# Swaps in an antibody Fv against the ATP synthase epsilon chain

The target is the ATP synthase epsilon chain from Bacteroidales: MLQLVIVSPSGVVSRTAVEKVSFPGEMGAFTVLQGHAPLVSGLVRGEIVYAADGREERVGIVGGFVKVCRDEVEACVEIDAAKN

The starting Fv, numbered sequentially along each chain, is: VH: EVQLVESGGGLVQPGGSLRLSCAASGYTFSTYMIHWVRQAPGKGLEWIGGIVLQIDAPIFSPKFKGRFTISADTSKNTAYLQMNSLRAEDTAVYYCARSKIFKPMDYWGQGTLVTVSS VL: DIQMTQSPSSLSASVGDRVTITCRASSSSINSLLHWYQQKPGKAPKLLIYSTSNLQSGVPSRFSGSRSGTDFTLTISSLQPEDFATYYCQQYYFTTFPYTFGQGTKVEIK

Predicted structure:
Amino acid sequence: MLQLVIVSPSGVVSRTAVEKVSFPGEMGAFTVLQGHAPLVSGLVRGEIVYAADGREERVGIVGGFVKVCRDEVEACVEIDAAKN
Amino acid sequence: EVQLVESGGGLVQPGGSLRLSCAASGYTFSTYMIHWVRQAPGKGLEWIGGIVLQIDAPIFSPKFKGRFTISADTSKNTAYLQMNSLRAEDTAVYYCARSKIFKPMDYWGQGTLVTVSS
Amino acid sequence: DIQMTQSPSSLSASVGDRVTITCRASSSSINSLLHWYQQKPGKAPKLLIYSTSNLQSGVPSRFSGSRSGTDFTLTISSLQPEDFATYYCQQYYFTTFPYTFGQGTKVEIK
Repeated sequence: MLQLVIVSPSGVVSRTAVEKVSFPGEMGAFTVLQGHAPLVSGLVRGEIVYAADGREERVGIVGGFVKVCRDEVEACVEIDAAKN
Repeated sequence: EVQLVESGGGLVQPGGSLRLSCAASGYTFSTYMIHWVRQAPGKGLEWIGGIVLQIDAPIFSPKFKGRFTISADTSKNTAYLQMNSLRAEDTAVYYCARSKIFKPMDYWGQGTLVTVSS
Repeated sequence: DIQMTQSPSSLSASVGDRVTITCRASSSSINSLLHWYQQKPGKAPKLLIYSTSNLQSGVPSRFSGSRSGTDFTLTISSLQPEDFATYYCQQYYFTTFPYTFGQGTKVEIK
């Protein structure tokens, strides 16, 4: 399982274990799975998408960045209040 | 009252190392970033990097990656800047400042002087 | 690399003058908001304006900020003796390196 943490200016948005998570990357959307190589990527306006407890979750963002290392996924984002 | 106090500055020889501290009080430390910003004599402000305390995640200007590291001890409400392989051009006043991530730096410390000289 | 270029680098003005300082981003495709800081000699910088045009608490209404494209402007409508300082713009971006300062604009008494 990946350990996902999403942080915004107002606090921790999500802290959960997931099988995969998708990000709106600067170079295009991408999905992180267990065993993903280390990555640091900027994020653009779009949605972070992951499954938790059999439900798809979507977090609308204005932008941010994400760091992936050893199945830890740490995203720092500005939330898009209009889409949440 | 929000306060940030830098310490650990001083005279150091080229090639040496120095650790600066930023002691924070008057707010919930772990919900903010701490930034390090330096200013060489007569020059402008230069962002070195910061740490997102909620996730213990340092971020850096590309210029400083490799020689400088940023850490924190949330039990002491203190952030640190470790500077290695110091050069004369690292002579500056070093400030710490707080912000929410992606927000402006609303409180700054008084700065601590680092002089790198033979 | 996105850079901020402030102009002018320095200026001399009299009390009562209208002063305008510009900060230009190097890329028109950036999605950023810009902050302004004031620094007096021997002091730490102080936040003045955040997110282009919002005054920080306690900042006099003679200060204002605006944007046109990649040009951001700090205006002091009627310069006061306490406004002689160096002013820095600071960008943030939704990228790995969100914080970059302009080189500064020094405002001196004529």

All structures and outcomes here are computed predictions, not measurements.

## Trial 1: VH F102Y

With VH F102Y, the modelled interface deteriorates. Phe102, in CDR-H3, lies against the target's Gly64, Phe65, Cys76 and Val77. Tyrosine hydrogen-bonds to the backbone of Leu43 and Gly64, but the Fv shifts, and of the old partners only Gly64 remains. VH Ile101 also leaves the target's Ser8 and Pro9. Accommodating the hydroxyl probably costs more packing than the hydrogen bonds repay. The starting design remains the template.

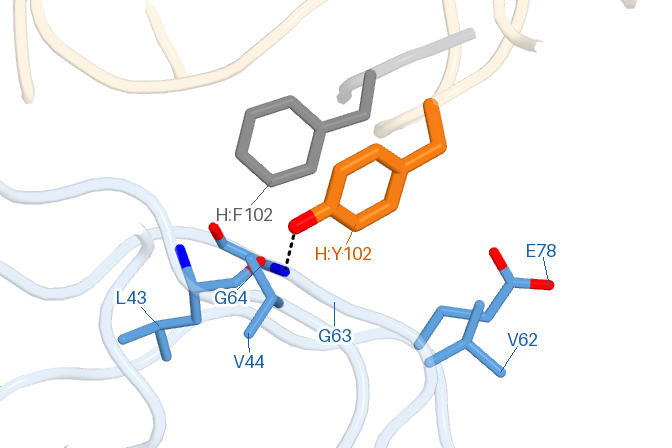
VH F102Y, with the old binder overlaid on the new pose, shows the old side chain in gray, the new in orange and target residues including Leu43 and Gly64 in blue. The close-ups each come from a single predicted structure, whose polar contacts are dashed; a bond that most other predictions lack is treated as absent in the text.

## Trial 2: VH V52A/I101L

The modelled interface deteriorates under VH V52A/I101L. In CDR-H2, Val52 rests on the target's Cys76, which the shorter alanine only grazes. VH Leu101 keeps isoleucine's contacts with Ser8, Pro9 and Cys76 but misses Phe65. Thinner hydrophobic packing may be responsible, though this trial cannot separate the swaps. Neither is kept.

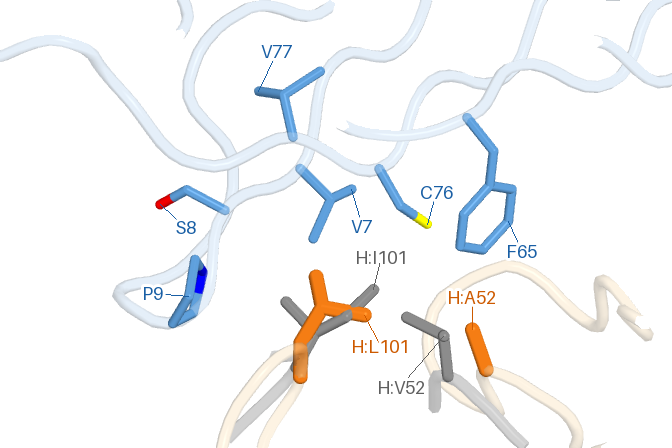
VH V52A/I101L is shown beside the target's Ser8, Pro9, Phe65 and Cys76.

## Trial 3: VL F94Q/T95K

VL F94Q/T95K, in CDR-L3, makes the modelled interface deteriorate. Phe94 covers the target's Val62, Gly63, Gly64 and Glu78, whereas glutamine merely brushes Glu26. VL Thr95 has only faint contacts, and its lysine replacement meets Val44 as the pose moves. Glycines leave a flat surface that suits a ring, so losing the ring is a plausible cause, but either swap could contribute. The template stands.

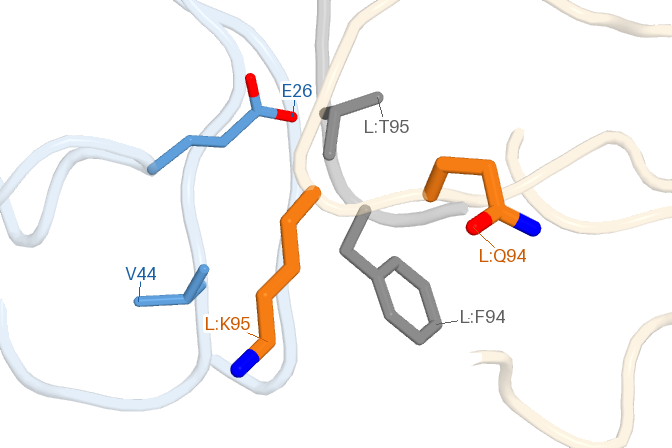
VL F94Q/T95K appears near the target's Glu26 and Val44, with the old binder overlaid on the new pose.

## Trial 4: VH K103G/VL T95E

When VH K103G and VL T95E enter together, the modelled interface deteriorates. VH Lys103 leans on the target's Pro9 and forms a salt bridge with Glu78, and glycine does neither. VL Glu95 only skims the target's Glu26, a like charge. Lost attraction and added repulsion are both possible explanations. Both swaps are dropped.

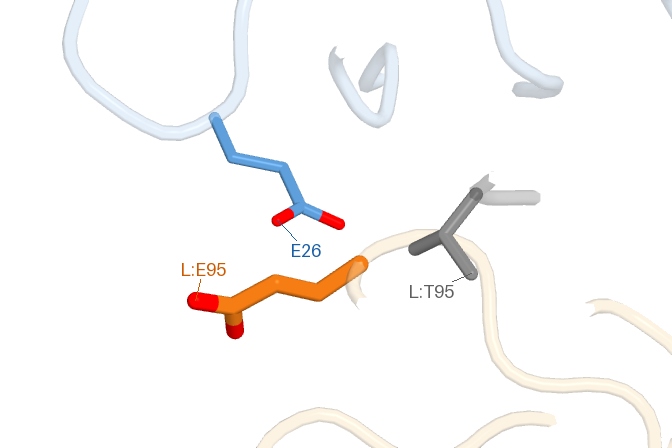
VL T95E is drawn with the target's Glu26, the old binder superposed on the new pose.

## Trial 5: VH Q54K

The modelled interface deteriorates sharply with VH Q54K. Gln54, in CDR-H2, sits against the target's Val7. The variant has no reliable placement, so its contacts cannot be read. A charged side chain may be poorly tolerated beside this nonpolar strand residue. The template keeps glutamine.

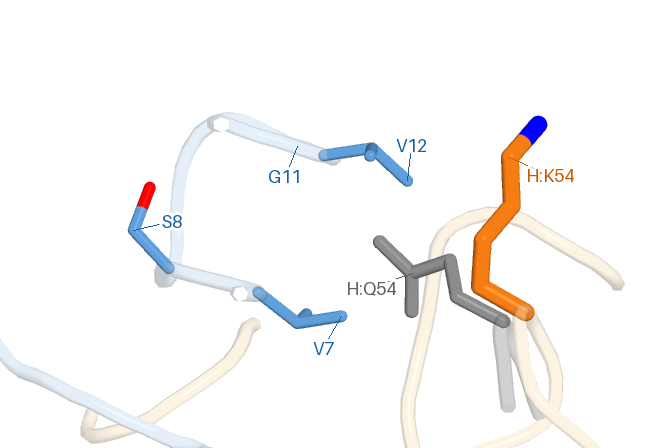
VH Q54K, laid onto the earlier pose, is shown near the target's Val7, Ser8, Gly11 and Val12.

## Trial 6: VH V52T

VH V52T also makes the modelled interface deteriorate severely, leaving no trustworthy pose. Threonine has nearly the shape of valine but puts a hydroxyl in place of a methyl at the position facing the target's Cys76. That suggests polarity is unwelcome here, although no new contacts are available to confirm it. The swap is discarded.

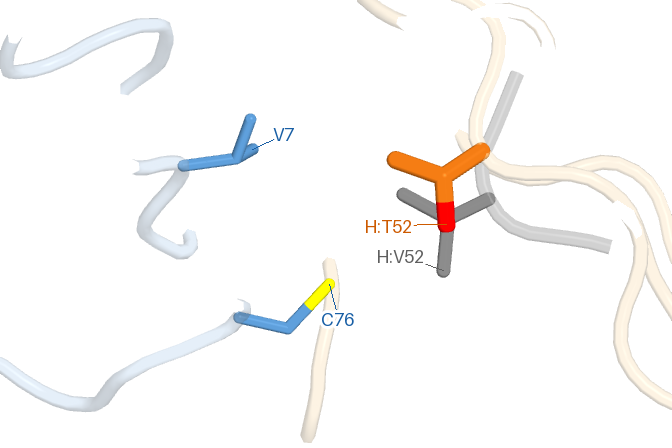
VH V52T is shown with the target's Val7 and Cys76.

## Trial 7: VH K103L

On introducing VH K103L, the modelled interface deteriorates. Leucine preserves the contact with the target's Pro9 but cannot form a salt bridge with Glu78. Since this swap comes alone, it points to the positive charge as a useful part of lysine's contribution. Lysine stays.

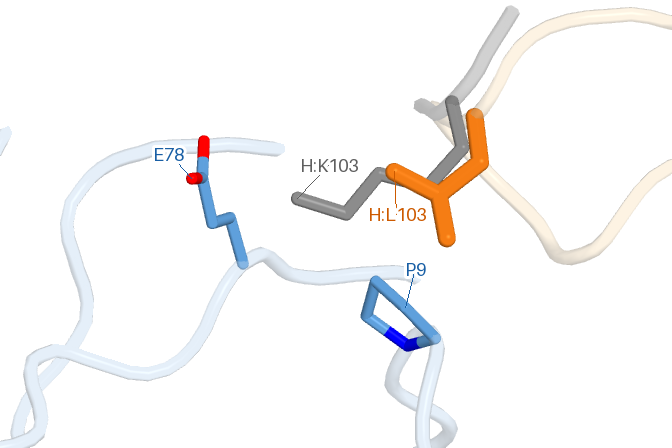
VH K103L is drawn beside the target's Pro9 and Glu78.

## Trial 8: VH Q54H

With VH Q54H, the modelled interface deteriorates steeply. Again no dependable pose emerges to show what becomes of the contact with the target's Val7. Histidine is usually neutral, so charge alone is unlikely to explain both swaps at this position. Glutamine's shape or hydrogen-bonding pattern may matter, and the template retains it.

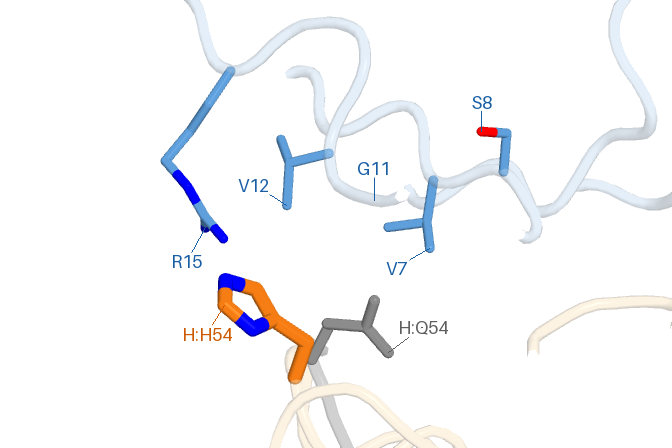
VH Q54H is placed on the earlier pose near the target's Val7, Val12 and Arg15.

## Trial 9: VH I101L

VH I101L alone leaves the modelled interface essentially unchanged. Leucine holds the target's Ser8 and Cys76 and trades Pro9 and Phe65 for Val7, while VH Phe102 picks up Pro9. The salt bridge from VH Lys103 disappears without a net penalty, perhaps offset by this repacking. The setback in trial 2 therefore seems to come from V52A or from the combination. The template keeps isoleucine.

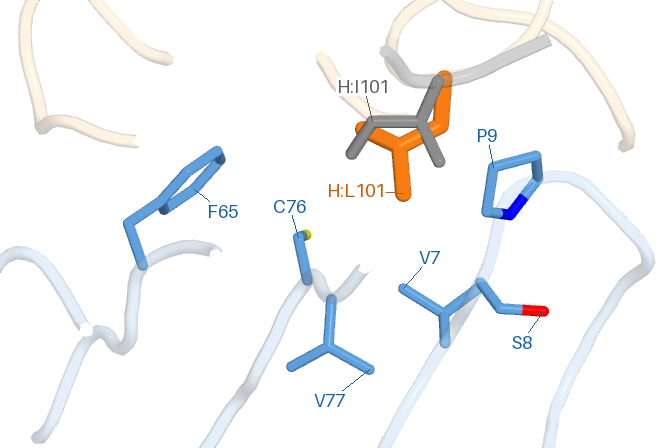
VH I101L is shown among the target's Val7, Ser8, Pro9, Phe65 and Cys76.

## Trial 10: VL F94Y

The modelled interface improves with VL F94Y. The ring still lies over the target's Gly63, Gly64 and Glu78, though it eases off Val62, and the new hydroxyl hydrogen-bonds to Glu78. VH Phe102 now reaches Glu78 too. Unlike in trial 1, the hydroxyl finds a partner without displacing the Fv, which likely explains the gain. This design becomes the template.

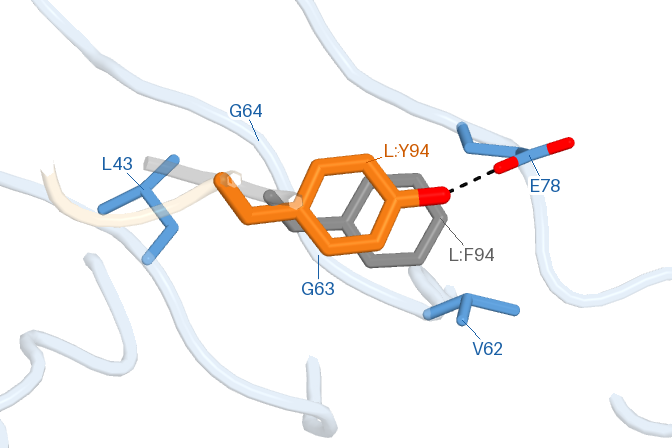
VL F94Y is drawn against the target's Val62, Gly63, Gly64 and Glu78.

## Trial 11: VH I101W

Under VH I101W, the modelled interface deteriorates greatly. Tryptophan adds the target's Val7 to isoleucine's contacts with Ser8, Pro9 and Cys76, but the pose shifts. VH Phe102 comes away from Cys76 and Val77, and VH Ile55 from Val5. The indole is probably too bulky, gaining contact at its neighbours' expense. The swap is not kept.

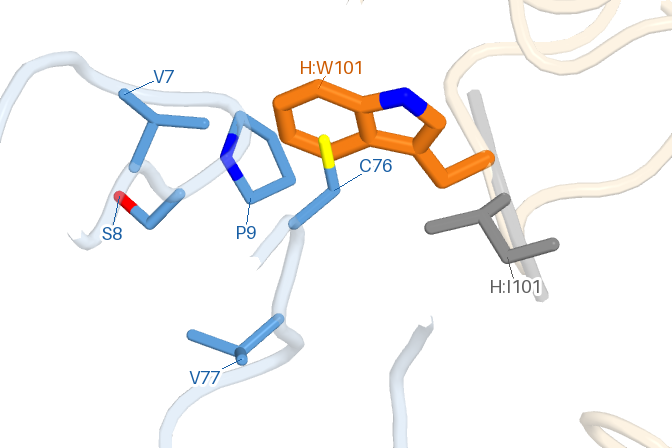
VH I101W appears with the target's Val7, Ser8, Pro9 and Cys76, the old binder overlaid on the new pose.

## Trial 12: VH K103R

VH K103R improves the modelled interface. Arginine, like lysine, rests on the target's Pro9 and forms a salt bridge with Glu78, so the contacts alone do not explain the gain. Its broad guanidinium group may engage the carboxylate with better geometry. Arg103 joins VL Tyr94 in the template.

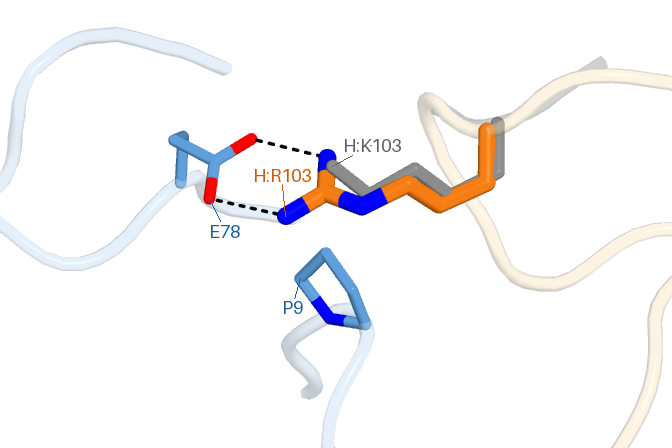
VH K103R is shown next to the target's Pro9 and Glu78.

## Trial 13: VL T96S

The modelled interface holds about steady with VL T96S. Thr96, in CDR-L3, presses on the target's Val40, while serine makes only glancing contact with Val40 and Phe65. The missing methyl group seems to contribute little. The template retains threonine.

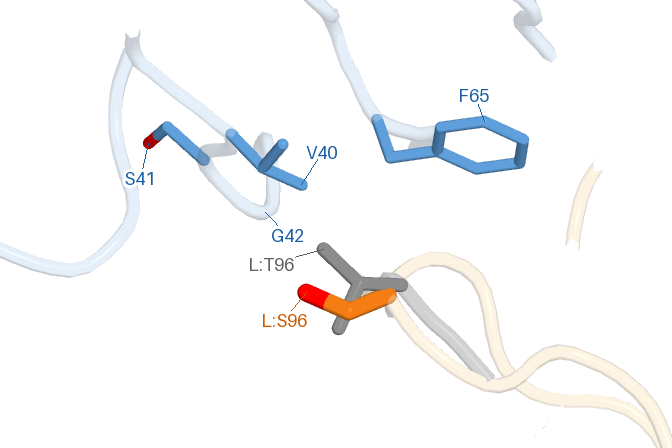
VL T96S is drawn near the target's Val40, Ser41, Gly42 and Phe65.

## Trial 14: VH Q54G/VL Y94K

With VH Q54G and VL Y94K combined, the modelled interface deteriorates heavily. VH Gly54 gives up the target's Val7 and only just reaches Arg15. VL Lys94 finds no stable partner, even though the tyrosine it replaces lies on Val62, Gly63, Gly64 and the acidic Glu78. Contacts are lost on both chains, so the damage cannot be assigned to one swap. Both are set aside.

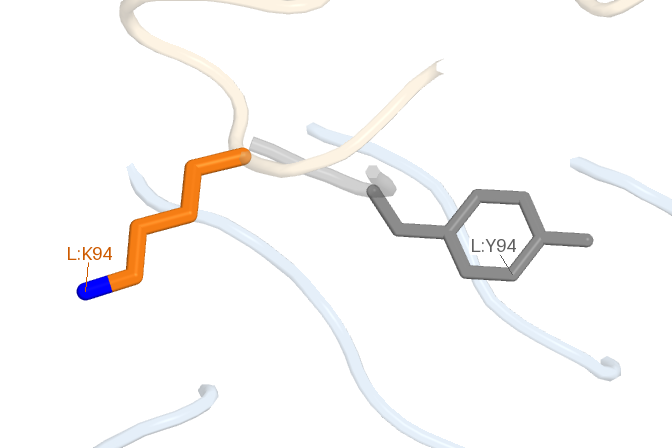
VL Y94K is shown with the old binder overlaid on the new pose and no target residue close enough to draw.

## Trial 15: VH I101V

Shortening the side chain through VH I101V makes the modelled interface deteriorate. Valine keeps the target's Ser8 and Pro9 and also meets Cys76, while VL Thr96 loses Val40. These changes do not clearly explain the result. Alongside leucine and tryptophan, it suggests that the site prefers roughly isoleucine's volume. The template is unchanged.

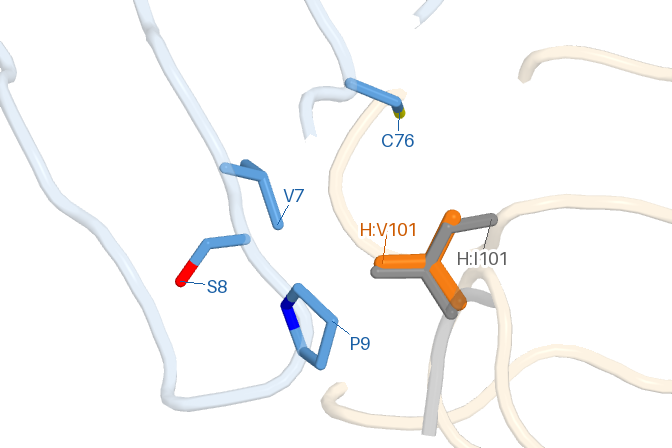
VH I101V is shown beside the target's Val7, Ser8, Pro9 and Cys76.

## Trial 16: VH V52I/A57M

The modelled interface improves with VH V52I/A57M, both in CDR-H2. Ile52 stays nonpolar but touches the target's Phe65 and Cys76 only lightly, where valine rests on Cys76. Ala57 scarcely reaches the target's Glu74, whereas methionine lies along both Lys67 and Glu74, probably against the hydrocarbon parts of their side chains. That added packing is a plausible source of the gain, but neither swap is tried alone. Both enter the template.

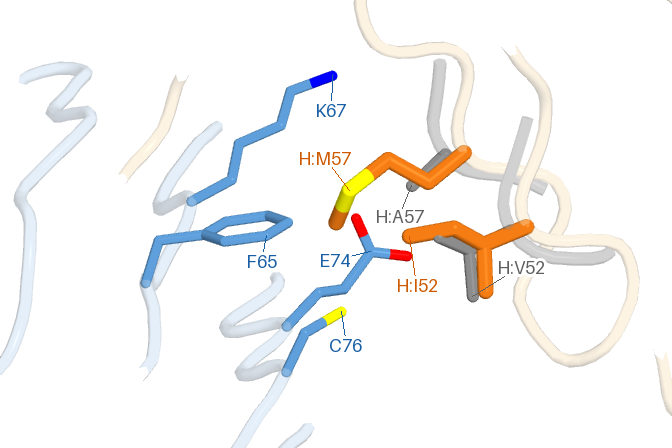
VH V52I/A57M is drawn with the target's Phe65, Lys67, Glu74 and Cys76.

## The resulting design

The best design carries VH V52I/A57M/K103R and VL F94Y. Its modelled interface is greatly improved over the start and is predicted with confidence.

Its sequence is: VH: EVQLVESGGGLVQPGGSLRLSCAASGYTFSTYMIHWVRQAPGKGLEWIGGIILQIDMPIFSPKFKGRFTISADTSKNTAYLQMNSLRAEDTAVYYCARSKIFRPMDYWGQGTLVTVSS VL: DIQMTQSPSSLSASVGDRVTITCRASSSSINSLLHWYQQKPGKAPKLLIYSTSNLQSGVPSRFSGSRSGTDFTLTISSLQPEDFATYYCQQYYYTTFPYTFGQGTKVEIK

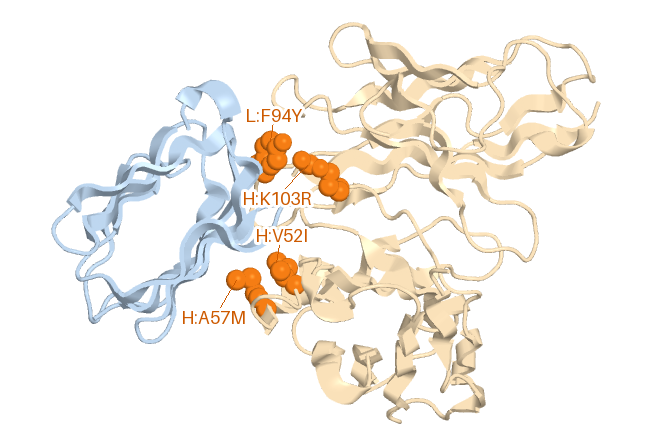
The whole complex shows the target in pale blue, the binder in pale orange and the side chains that differ from the start as orange spheres.

## What this target wants from a binder

The predictions favor nonpolar side chains on the target's strand surface around Phe65 and Cys76. VH Phe102 covers Gly64, Phe65, Cys76 and Val77, and does better without a hydroxyl. Beside it, VH 101 suits isoleucine or leucine, with valine apparently too small and tryptophan too large. VH Lys100, never varied, joins these residues around the target's Pro9.

The target's Glu78 is the favored polar partner. It takes a salt bridge from VH 103, where arginine does best, and a hydrogen bond from VL Tyr94, whose ring lies over Val62 and Gly63.

In CDR-H2, the unvaried Ile55 covers the target's Val5, Val7 and Glu74, and the pairing of Ile52 with Met57 extends the packing to Lys67. Glutamine remains the safest choice at VH 54, although it is not among the final design's main contacts. VL 96 tolerates serine as well as threonine.

The predictions argue against threonine at VH 52, lysine or histidine at VH 54, and removing the charge at VH 103. Replacing the ring at VL 94 also looks risky, though it is tested only in pairs. Extra contacts that come with a displaced pose bring no predicted gain here.